Client: My target is ribonuclease H from Planctomycetes bacterium MalM25: MPRYHAYAHGLSAHPDGLGSYAAIAVTPTSRRVIQHAYRHTTADRMAIRAATSALRSCPAGSSVRLYLDRRRVYDAIASGNLERWRLDSWKARVGGKPIKHADLWRDLDNAAADRDVVVALANRDDDNFSECVRLARGAAQSPLKLTDRGYRPTPTRSSRPSQRPTNRPTSRPLQAGDPCPKCQVSVTRREVTGQTRKPGQRYCWAWLLRCPNCGARYQTKQGRRRIESNPPSPASA

My starting nanobody is: QVQLQESGGGLVQPGGSLRLSCAASGTLSSLFYMGWYRQAPGKERELVASIFDDGWSDYAESVEGRFTISRDNVKNTLYLQMNSLKPEDTAMYYCRDFFYQSWGQGTQVTVSS

Here is the predicted structure of the unmutated complex.
């Protein structure tokens, strides 16, 4: 069987609203293209659907190199998050509520399990990835939209308890493995690379905590590194 | 080369049901991504529902909850179960294989009292 190169891109026009995705799967002798738009969805949901559709455009049992630009989807595959969430029955370890986007993560896990997948971050200069982005944007202009069945709009302010920020003292800072304050999925350590230094800066971030589901980032003092006289400047995460 | 033949259309009253079938034939061993489109007079052909060979599917907003796409991979047959039919569902319905870009000749569905 030939190796497939698959490309995925999803977007949304606003936090909640019109979204779209495209997927391209190629071999030297074939090119498979999917693009769809959804009236009510999110960028995260479109990125997960894009990856799933890209994998499903490749035959079961195939070898697939999957290129995408959504770190959260990359980490779900490359960092073993899908396996951890599956073992937890797609629920938060604390509180037992479904993780955000559990429906789509389950679909992605199913598609990936039937294939030999290697995920890579897309190169924006790649012709196939650039076309994937263009197709996703073009799909949003179609007057006809599909339904994102698992989409639940964020409750309005009037239907939610007040979320006034409370600066309650805690005895322990957030750590890797702790539930994300927003979505309950365990946060993980993420290396910070390529960060730009400001004049006179005495500390940089070596790592931060990131929710692999919602993408929220949390800086802690444990993740800081003192800048030496000639410190490196890793790429930003 | 893939040939697609639709069947199961007809005249039905509002609220009624129909089941469309699409038989695929040709030199292909399997089909990966198929769908149903419809075209009402004077309108563009629109996607109604799509399905991968493993059953993962999507629906147009206008038919969600009323239509069900399914397939039989052994018989290479695609189905569309249409319930709670409305006059707005009146159209010529076409089967498509997305990756070979093949179309059937269509089957007419007419919803009228």
């Amino acid at each position: 069987m030939p190796r497939y190169h698959a490309y995925a891109h999803g977007l949304s026009a606003h936090p909640d609203g019109l979204g779209s995705y495209a997927a391209i799967a190629v071999t030297p002798t074939s090119r498979r293209v999917i693009q769809h738009a959804y009236r009510h969805t999110t960028a995260d949901r479109m990125a997960i659907r894009a990856a799933t559709s890209a994998l499903r455009s490749c035959p079961a049992g195939s070898s697939v190199r999957l290129y995408l630009d959504r770190r959260r989807v990359y980490d779900a595959i490359a960092s073993g998050n899908l396996e951890r969430w599956r073992l937890d029955s797609w629920k938060a370890r604390v509180g037992g509520k479904p993780i955000k986007h559990a429906d789509l993560w389950r679909d992605l896990d199913n598609a990936a399990a039937d294939r030999d997948v290697v995920v890579a971050l897309a190169n924006r200069d790649d012709d196939n990835f650039s076309e994937c982005v263009r197709l996703a944007r073009g799909a949003a202009q179609s007057p006809l939209k599909l339904t994102d069945r698992g989409y639940r709009p964020t409750p309005t302010r009037s239907s939610r308890p007040s979320q006034r920020p409370t600066n309650r003292p805690t005895s322990r800072p957030l750590q890797a493995g702790d539930p994300c304050p927003k979505c309950q999925v365990s946060v993980t350590r993420r290396e910070v690379t390529g960060q730009t230094r400001k004049p006179g800066q005495r500390y940089c971030w070596a790592w931060l905590l990131r929710c692999p589901n919602c993408g929220a980032r949390y800086q802690t003092k444990q993740g800081r590194r003192r800048i030496e006289s000639n410190p490196p400047s890793p790429a930003s995460a | 080369q893939v040939q697609l033949q639709e069947s199961g259309g007809g005249l039905v009253q509002p609220g009624g049901s129909l089941r469309l079938s699409c038989a695929a034939s040709g030199t292909l061993s399997s089909l990966f991504y198929m769908g149903w489109y419809r075209q009402a007079p004077g309108k563009e052909r629109e996607l109604v529902a799509s399905i991968f060979d493993d059953g993962w599917s999507d629906y147009a907003e206008s038919v969600e909850g009323r239509f069900t796409i399914s397939r039989d991979n052994v018989k290479n047959t695609l189905y569309l179960q249409m319930n709670s039919l409305k006059p707005e569902d009146t159209a010529m319905y076409y089967c498509r294989d997305f990756f070979y870009q093949s179309w059937g000749q269509g089957t007419q569905v007419t919803v009228s009292s």

How does it sit?

Consultant: Every structure and binding effect here is computed, not measured. Numbering runs sequentially along each chain, without an antibody scheme.

The binder's aromatic side chains cover a patch of strand and helix. In CDR1, Phe32 lies against target Arg32 and Pro59, while Tyr33 touches target Ile34 and hydrogen-bonds to His36. Phe52 in CDR2 and Phe99 in CDR3 also meet Ile34. Binder Trp56 rests on target Thr52, Ser53 and Arg56 and hydrogen-bonds to Asp107.

Binder Asp54, Asp58 and Glu61 form salt bridges with target Arg56, Arg49 and Arg39, respectively, and binder Tyr59 pairs its backbone with that of target Thr147.

Client: What happens in the first trial, with W56S and Q101N?

Consultant: Predicted affinity decreases sharply, and no reliable binding mode emerges. Serine cannot cover the helix as tryptophan does, while binder Gln101 in CDR3 has no lasting contact to lose. The trial doesn't separate their effects.

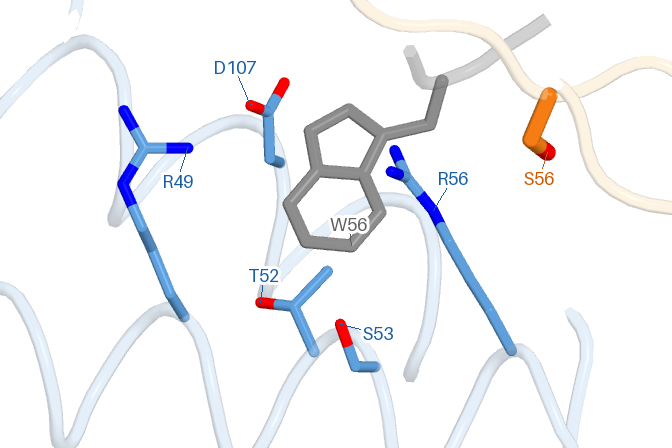
W56S is shown with the old side chain in gray, the new in orange, and target Arg49, Thr52, Ser53, Arg56 and Asp107 in blue. These views use one predicted model apiece and draw its polar contacts as dashes; a bond that most other predictions lack is treated as absent in the text.

Client: And W56S with F32L?

Consultant: This design is predicted to bind more tightly and becomes the running best. Binder Leu32 keeps target Pro59 and trades Arg32 for Ser57. Binder Ser56 gives up the tryptophan's broad contact but hydrogen-bonds to target Arg56. Since both trials share W56S, the difference points to adding Leu32, keeping Gln101, or both.

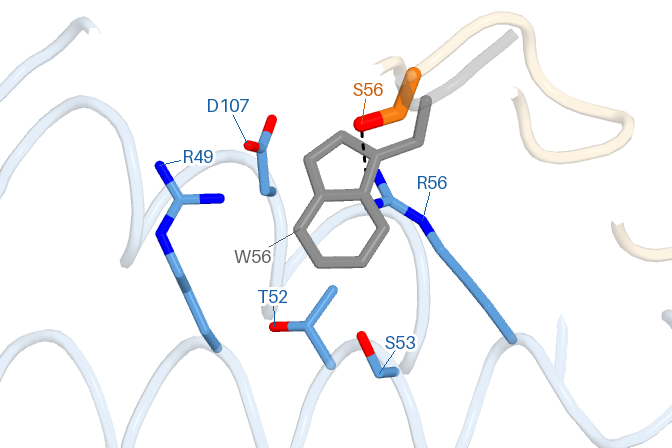
W56S appears among target Arg49, Thr52, Ser53, Arg56 and Asp107.

Client: Carrying both forward, what about S56K and D58Y?

Consultant: The pair is computed to be highly unfavorable, leaving the binder's placement uncertain. Binder Asp58 normally pairs with target Arg49 and hydrogen-bonds to Tyr38. A bulky tyrosine may not fit there, and lysine beside target Arg56 may be repelled.

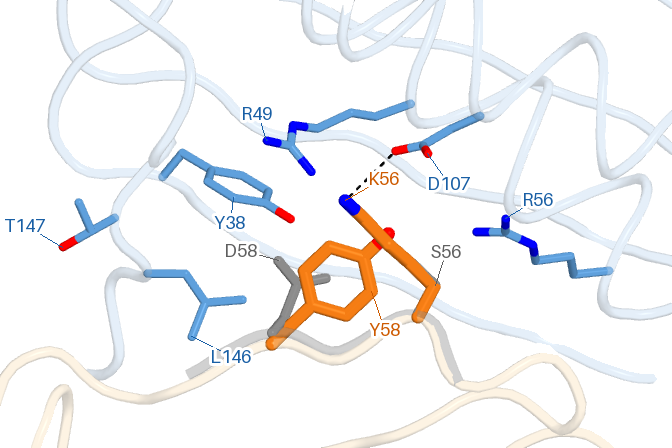
D58Y and S56K are drawn with target Tyr38, Arg49, Arg56, Asp107, Leu146 and Thr147.

Client: How do L32Q and D54W fare?

Consultant: They are predicted to destabilize the complex greatly, with no dependable structure. Tryptophan removes the charge that pairs with target Arg56, and glutamine puts a polar amide by target Pro59. Either could be responsible.

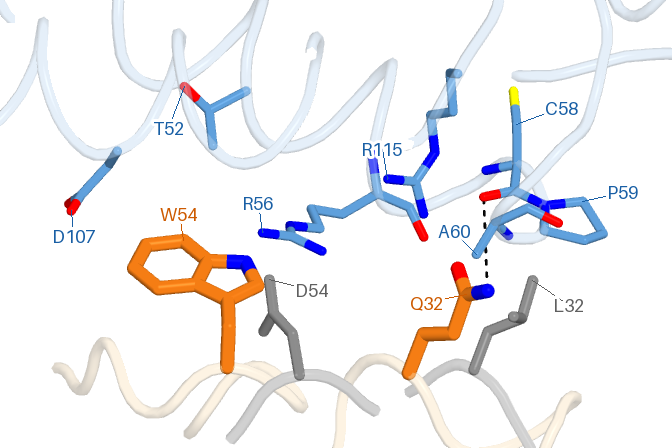
L32Q and D54W are shown with target residues including Arg56, Cys58 and Pro59.

Client: What about L32D with F99M?

Consultant: The predicted effect is strongly negative, and the binder finds no convincing position. Its Phe99 ordinarily spans target Arg32, Ile34 and Ser57. Flexible methionine may replace that flat ring poorly, and aspartate is probably costly to bury against target Pro59.

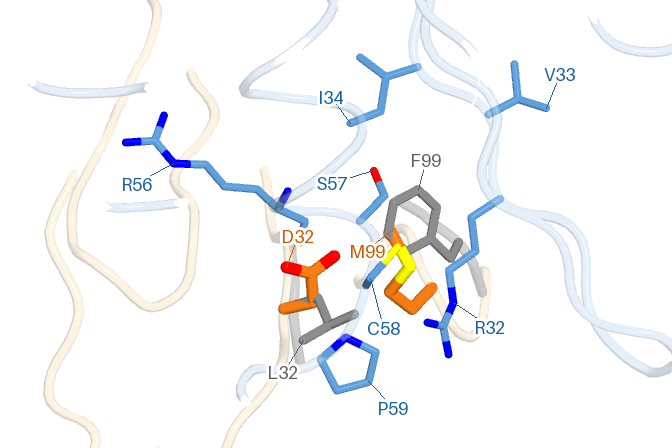
L32D and F99M are laid onto the earlier design's pose, near target Arg32, Ile34, Ser57 and Pro59.

Client: And S56V with F99K?

Consultant: That variant is predicted to bind far more weakly, without a trustworthy arrangement. Lysine replaces the ring with a positive charge near target Arg32, a plausible mismatch. Valine also lacks the hydroxyl that binder Ser56 offers target Arg56.

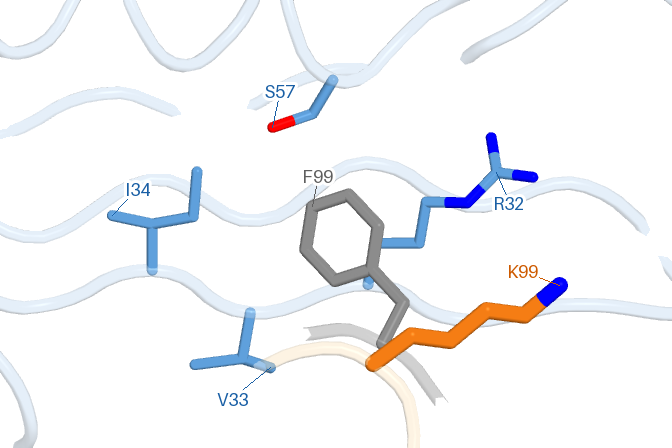
F99K is pictured beside target Arg32, Val33, Ile34 and Ser57.

Client: What do F52N and Y59F do?

Consultant: Predicted affinity decreases steeply, and no clear pose remains. Binder Phe52 reaches from target Ile34 on the strand to Ser53 and Arg56 on the helix, a space that small, polar asparagine probably cannot fill. Y59F removes only a hydroxyl, though it may contribute.

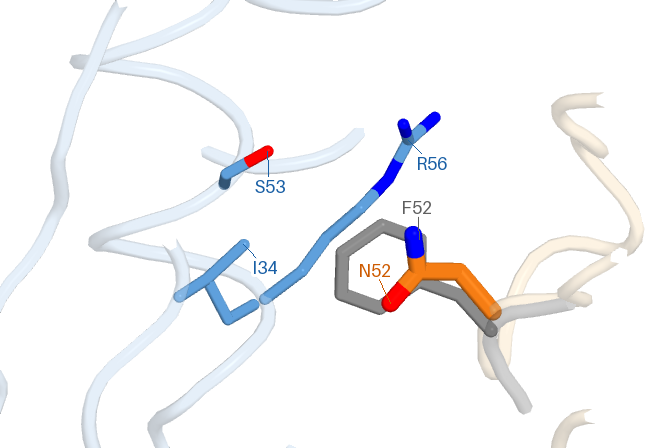
F52N is overlaid on the earlier design's pose with target Ile34, Ser53 and Arg56.

Client: What if F99K comes with S50D?

Consultant: This is computed to be very unfavorable, with the docking unresolved. Binder Ser50 only grazes target His36, so aspartate adds a charge where there may be little room. Both F99K trials cast suspicion on losing the ring, although neither isolates it.

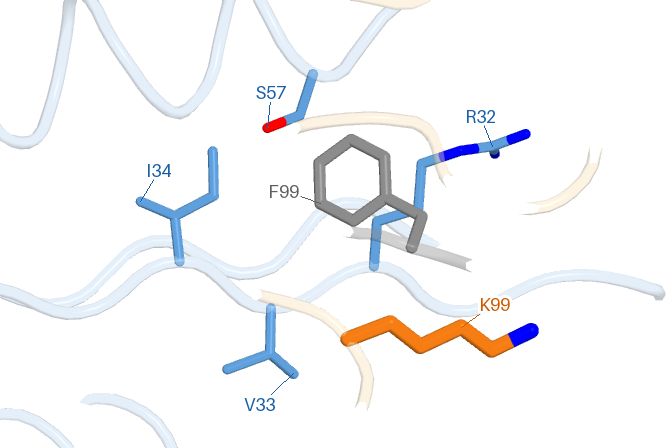
Target Arg32, Val33, Ile34 and Ser57 are drawn around F99K.

Client: How about S56L and D58I?

Consultant: Predicted affinity is about unchanged, so the running best stays. Binder Leu56 touches target Asp107 instead of bonding to Arg56. Binder Ile58 loses the links to target Arg49 and Tyr38, but keeps Leu146 and gains His36. Nonpolar contact seems to compensate, so that salt bridge looks replaceable.

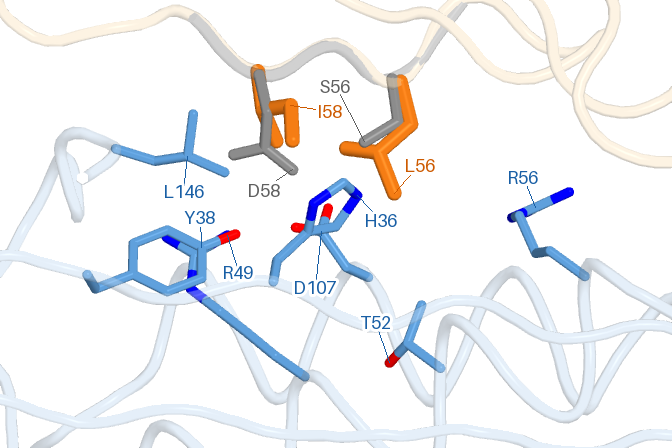
D58I and S56L appear with target His36, Tyr38, Arg49, Arg56, Asp107 and Leu146.

Client: And S56A with Y100T?

Consultant: Predicted affinity increases, making this the running best. Binder Ala56 rests against target Arg56 in place of serine's hydrogen bond. Position 100 in CDR3 makes no persistent contact as either tyrosine or threonine. The contacts don't clearly explain the gain, and both edits carry forward.

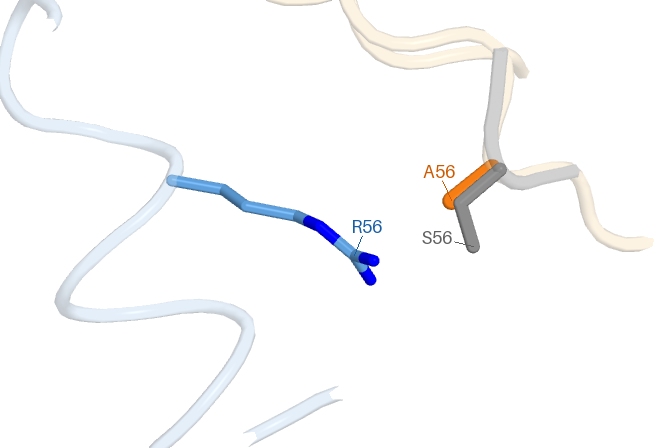
S56A is shown next to target Arg56.

Client: From there, what about L32S and Y59F?

Consultant: The predicted effect is negative. Binder Leu32 now touches target Ser57, Cys58 and Pro59, and serine lets go of them. Binder Phe59 retains the backbone bond to target Thr147 but loses Arg149, while binder Glu61 parts from target Lys145. Thinner contact at both sites may explain the decline.

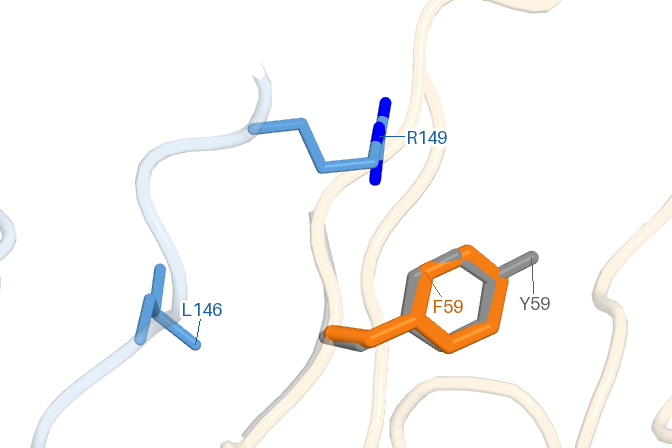
Y59F is pictured with target Leu146 and Arg149.

Client: What comes of L32F with A56N?

Consultant: The design is predicted to bind much more weakly and has no settled pose. Phenylalanine may suit the target's Pro59 region less well than leucine, though the starting design accommodates it. Asparagine also replaces a compact methyl with a polar group beside target Arg56.

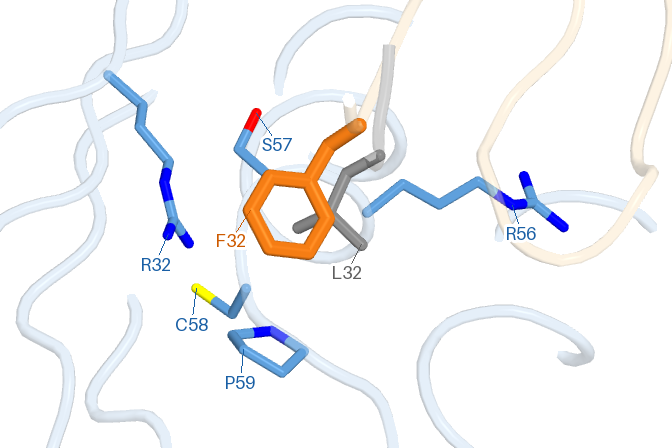
L32F appears alongside target Arg32, Arg56, Ser57, Cys58 and Pro59.

Client: And F52T with Y59N?

Consultant: These edits are predicted to destabilize the complex severely, leaving its geometry in doubt. Both remove aromatic rings, one lying against target Ile34 and the helix, the other against target Arg149. The shorter replacements probably cannot cover those surfaces.

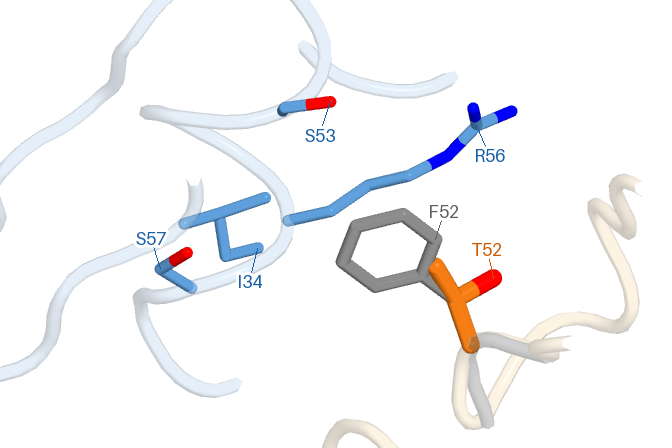
F52T is placed on the earlier design's pose beside target Ile34, Ser53, Arg56 and Ser57.

Client: How does L32Q fare with Y33F?

Consultant: Predicted affinity decreases greatly, and no credible placement appears. Phenylalanine lacks the hydroxyl with which binder Tyr33 can bond to target His36, while glutamine makes the leucine site polar. The trial cannot apportion the loss.

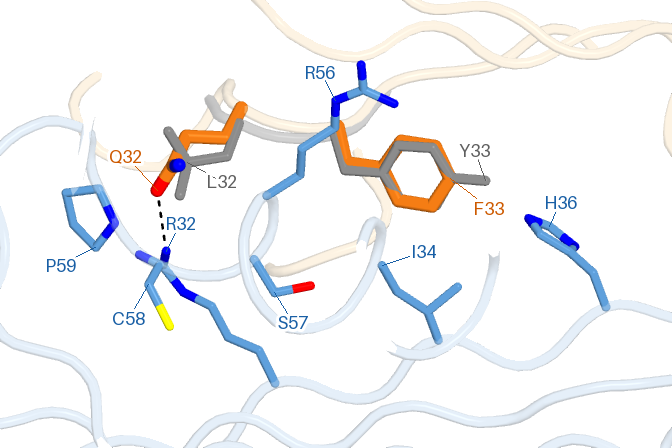
L32Q and Y33F are drawn with target residues including Ile34, His36, Ser57 and Pro59.

Client: What about L32F and D54S?

Consultant: The combination is computed to be strongly unfavorable, with no well-defined complex. Serine cannot replace binder Asp54's salt bridge to target Arg56. That is a plausible cause, but the binder's Leu32 changes too.

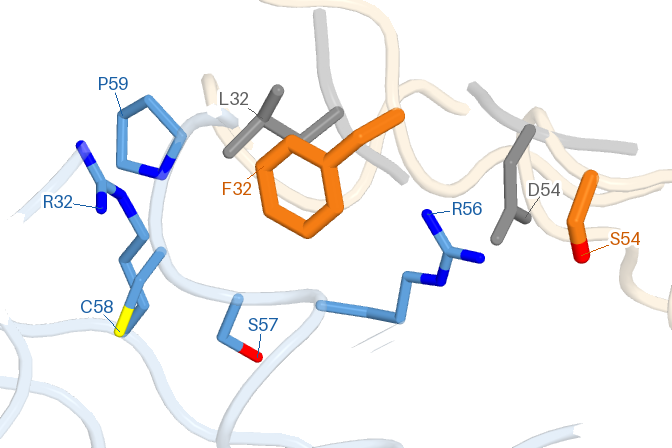
L32F and D54S are shown near target Arg32, Arg56, Ser57, Cys58 and Pro59.

Client: And F52W with F99G?

Consultant: The predicted effect is large and negative. Binder Trp52 keeps target Ile34, Ser53 and Arg56 and adds Ser57, but binder Gly99 merely brushes target Arg32. Binder Phe98 picks up Ile34, while binder Asp54 and Tyr59 lose close contact with target Arg56 and Arg149. The new contacts apparently cannot make up for the missing ring, or tryptophan itself disturbs the fit.

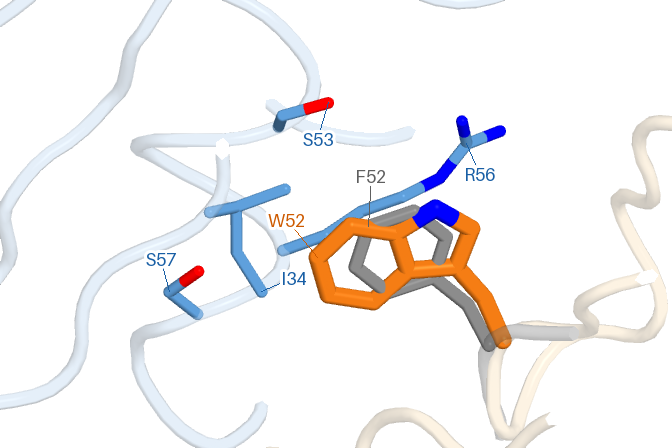
F52W is pictured among target Ile34, Ser53, Arg56 and Ser57.

Client: Which design is best overall?

Consultant: The one carrying F32L, W56A and Y100T relative to the start. It is predicted to bind far more tightly than the starting design, with a confidently modelled interface. Its sequence is: QVQLQESGGGLVQPGGSLRLSCAASGTLSSLLYMGWYRQAPGKERELVASIFDDGASDYAESVEGRFTISRDNVKNTLYLQMNSLKPEDTAMYYCRDFFTQSWGQGTQVTVSS

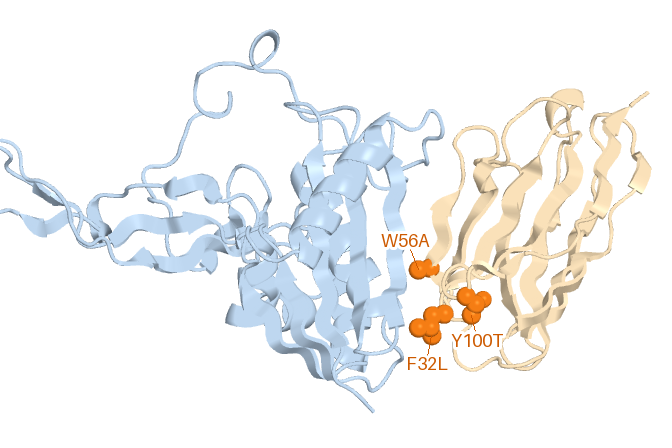
The whole final complex shows the target in pale blue, the binder in pale orange, and side chains that differ from the start as orange spheres.

Client: So what does this target want from a binder?

Consultant: The predictions favor an aromatic core of binder Tyr33, Phe52 and Phe99 around target Ile34, with the tyrosine bonding to target His36. They favor leucine at binder position 32, against target Ser57 through Pro59, and a small alanine at binder position 56, where tryptophan's bulk appears unnecessary.

Around that core, acidic side chains suit the target's arginines: binder Asp54, Asp58, Glu61 and Glu64 pair with target Arg56, Arg49, Arg39 and Arg149, respectively. Binder position 58 also tolerates isoleucine alongside Leu56. Binder Tyr59 and Glu61 hold the target's loop through backbone bonds to Thr147 and Lys145.

Because the edits come in pairs, single-position preferences remain inferences. Still, the predictions argue against removing the core rings, making binder position 32 polar, giving up Asp54, or placing lysine beside the target's arginines.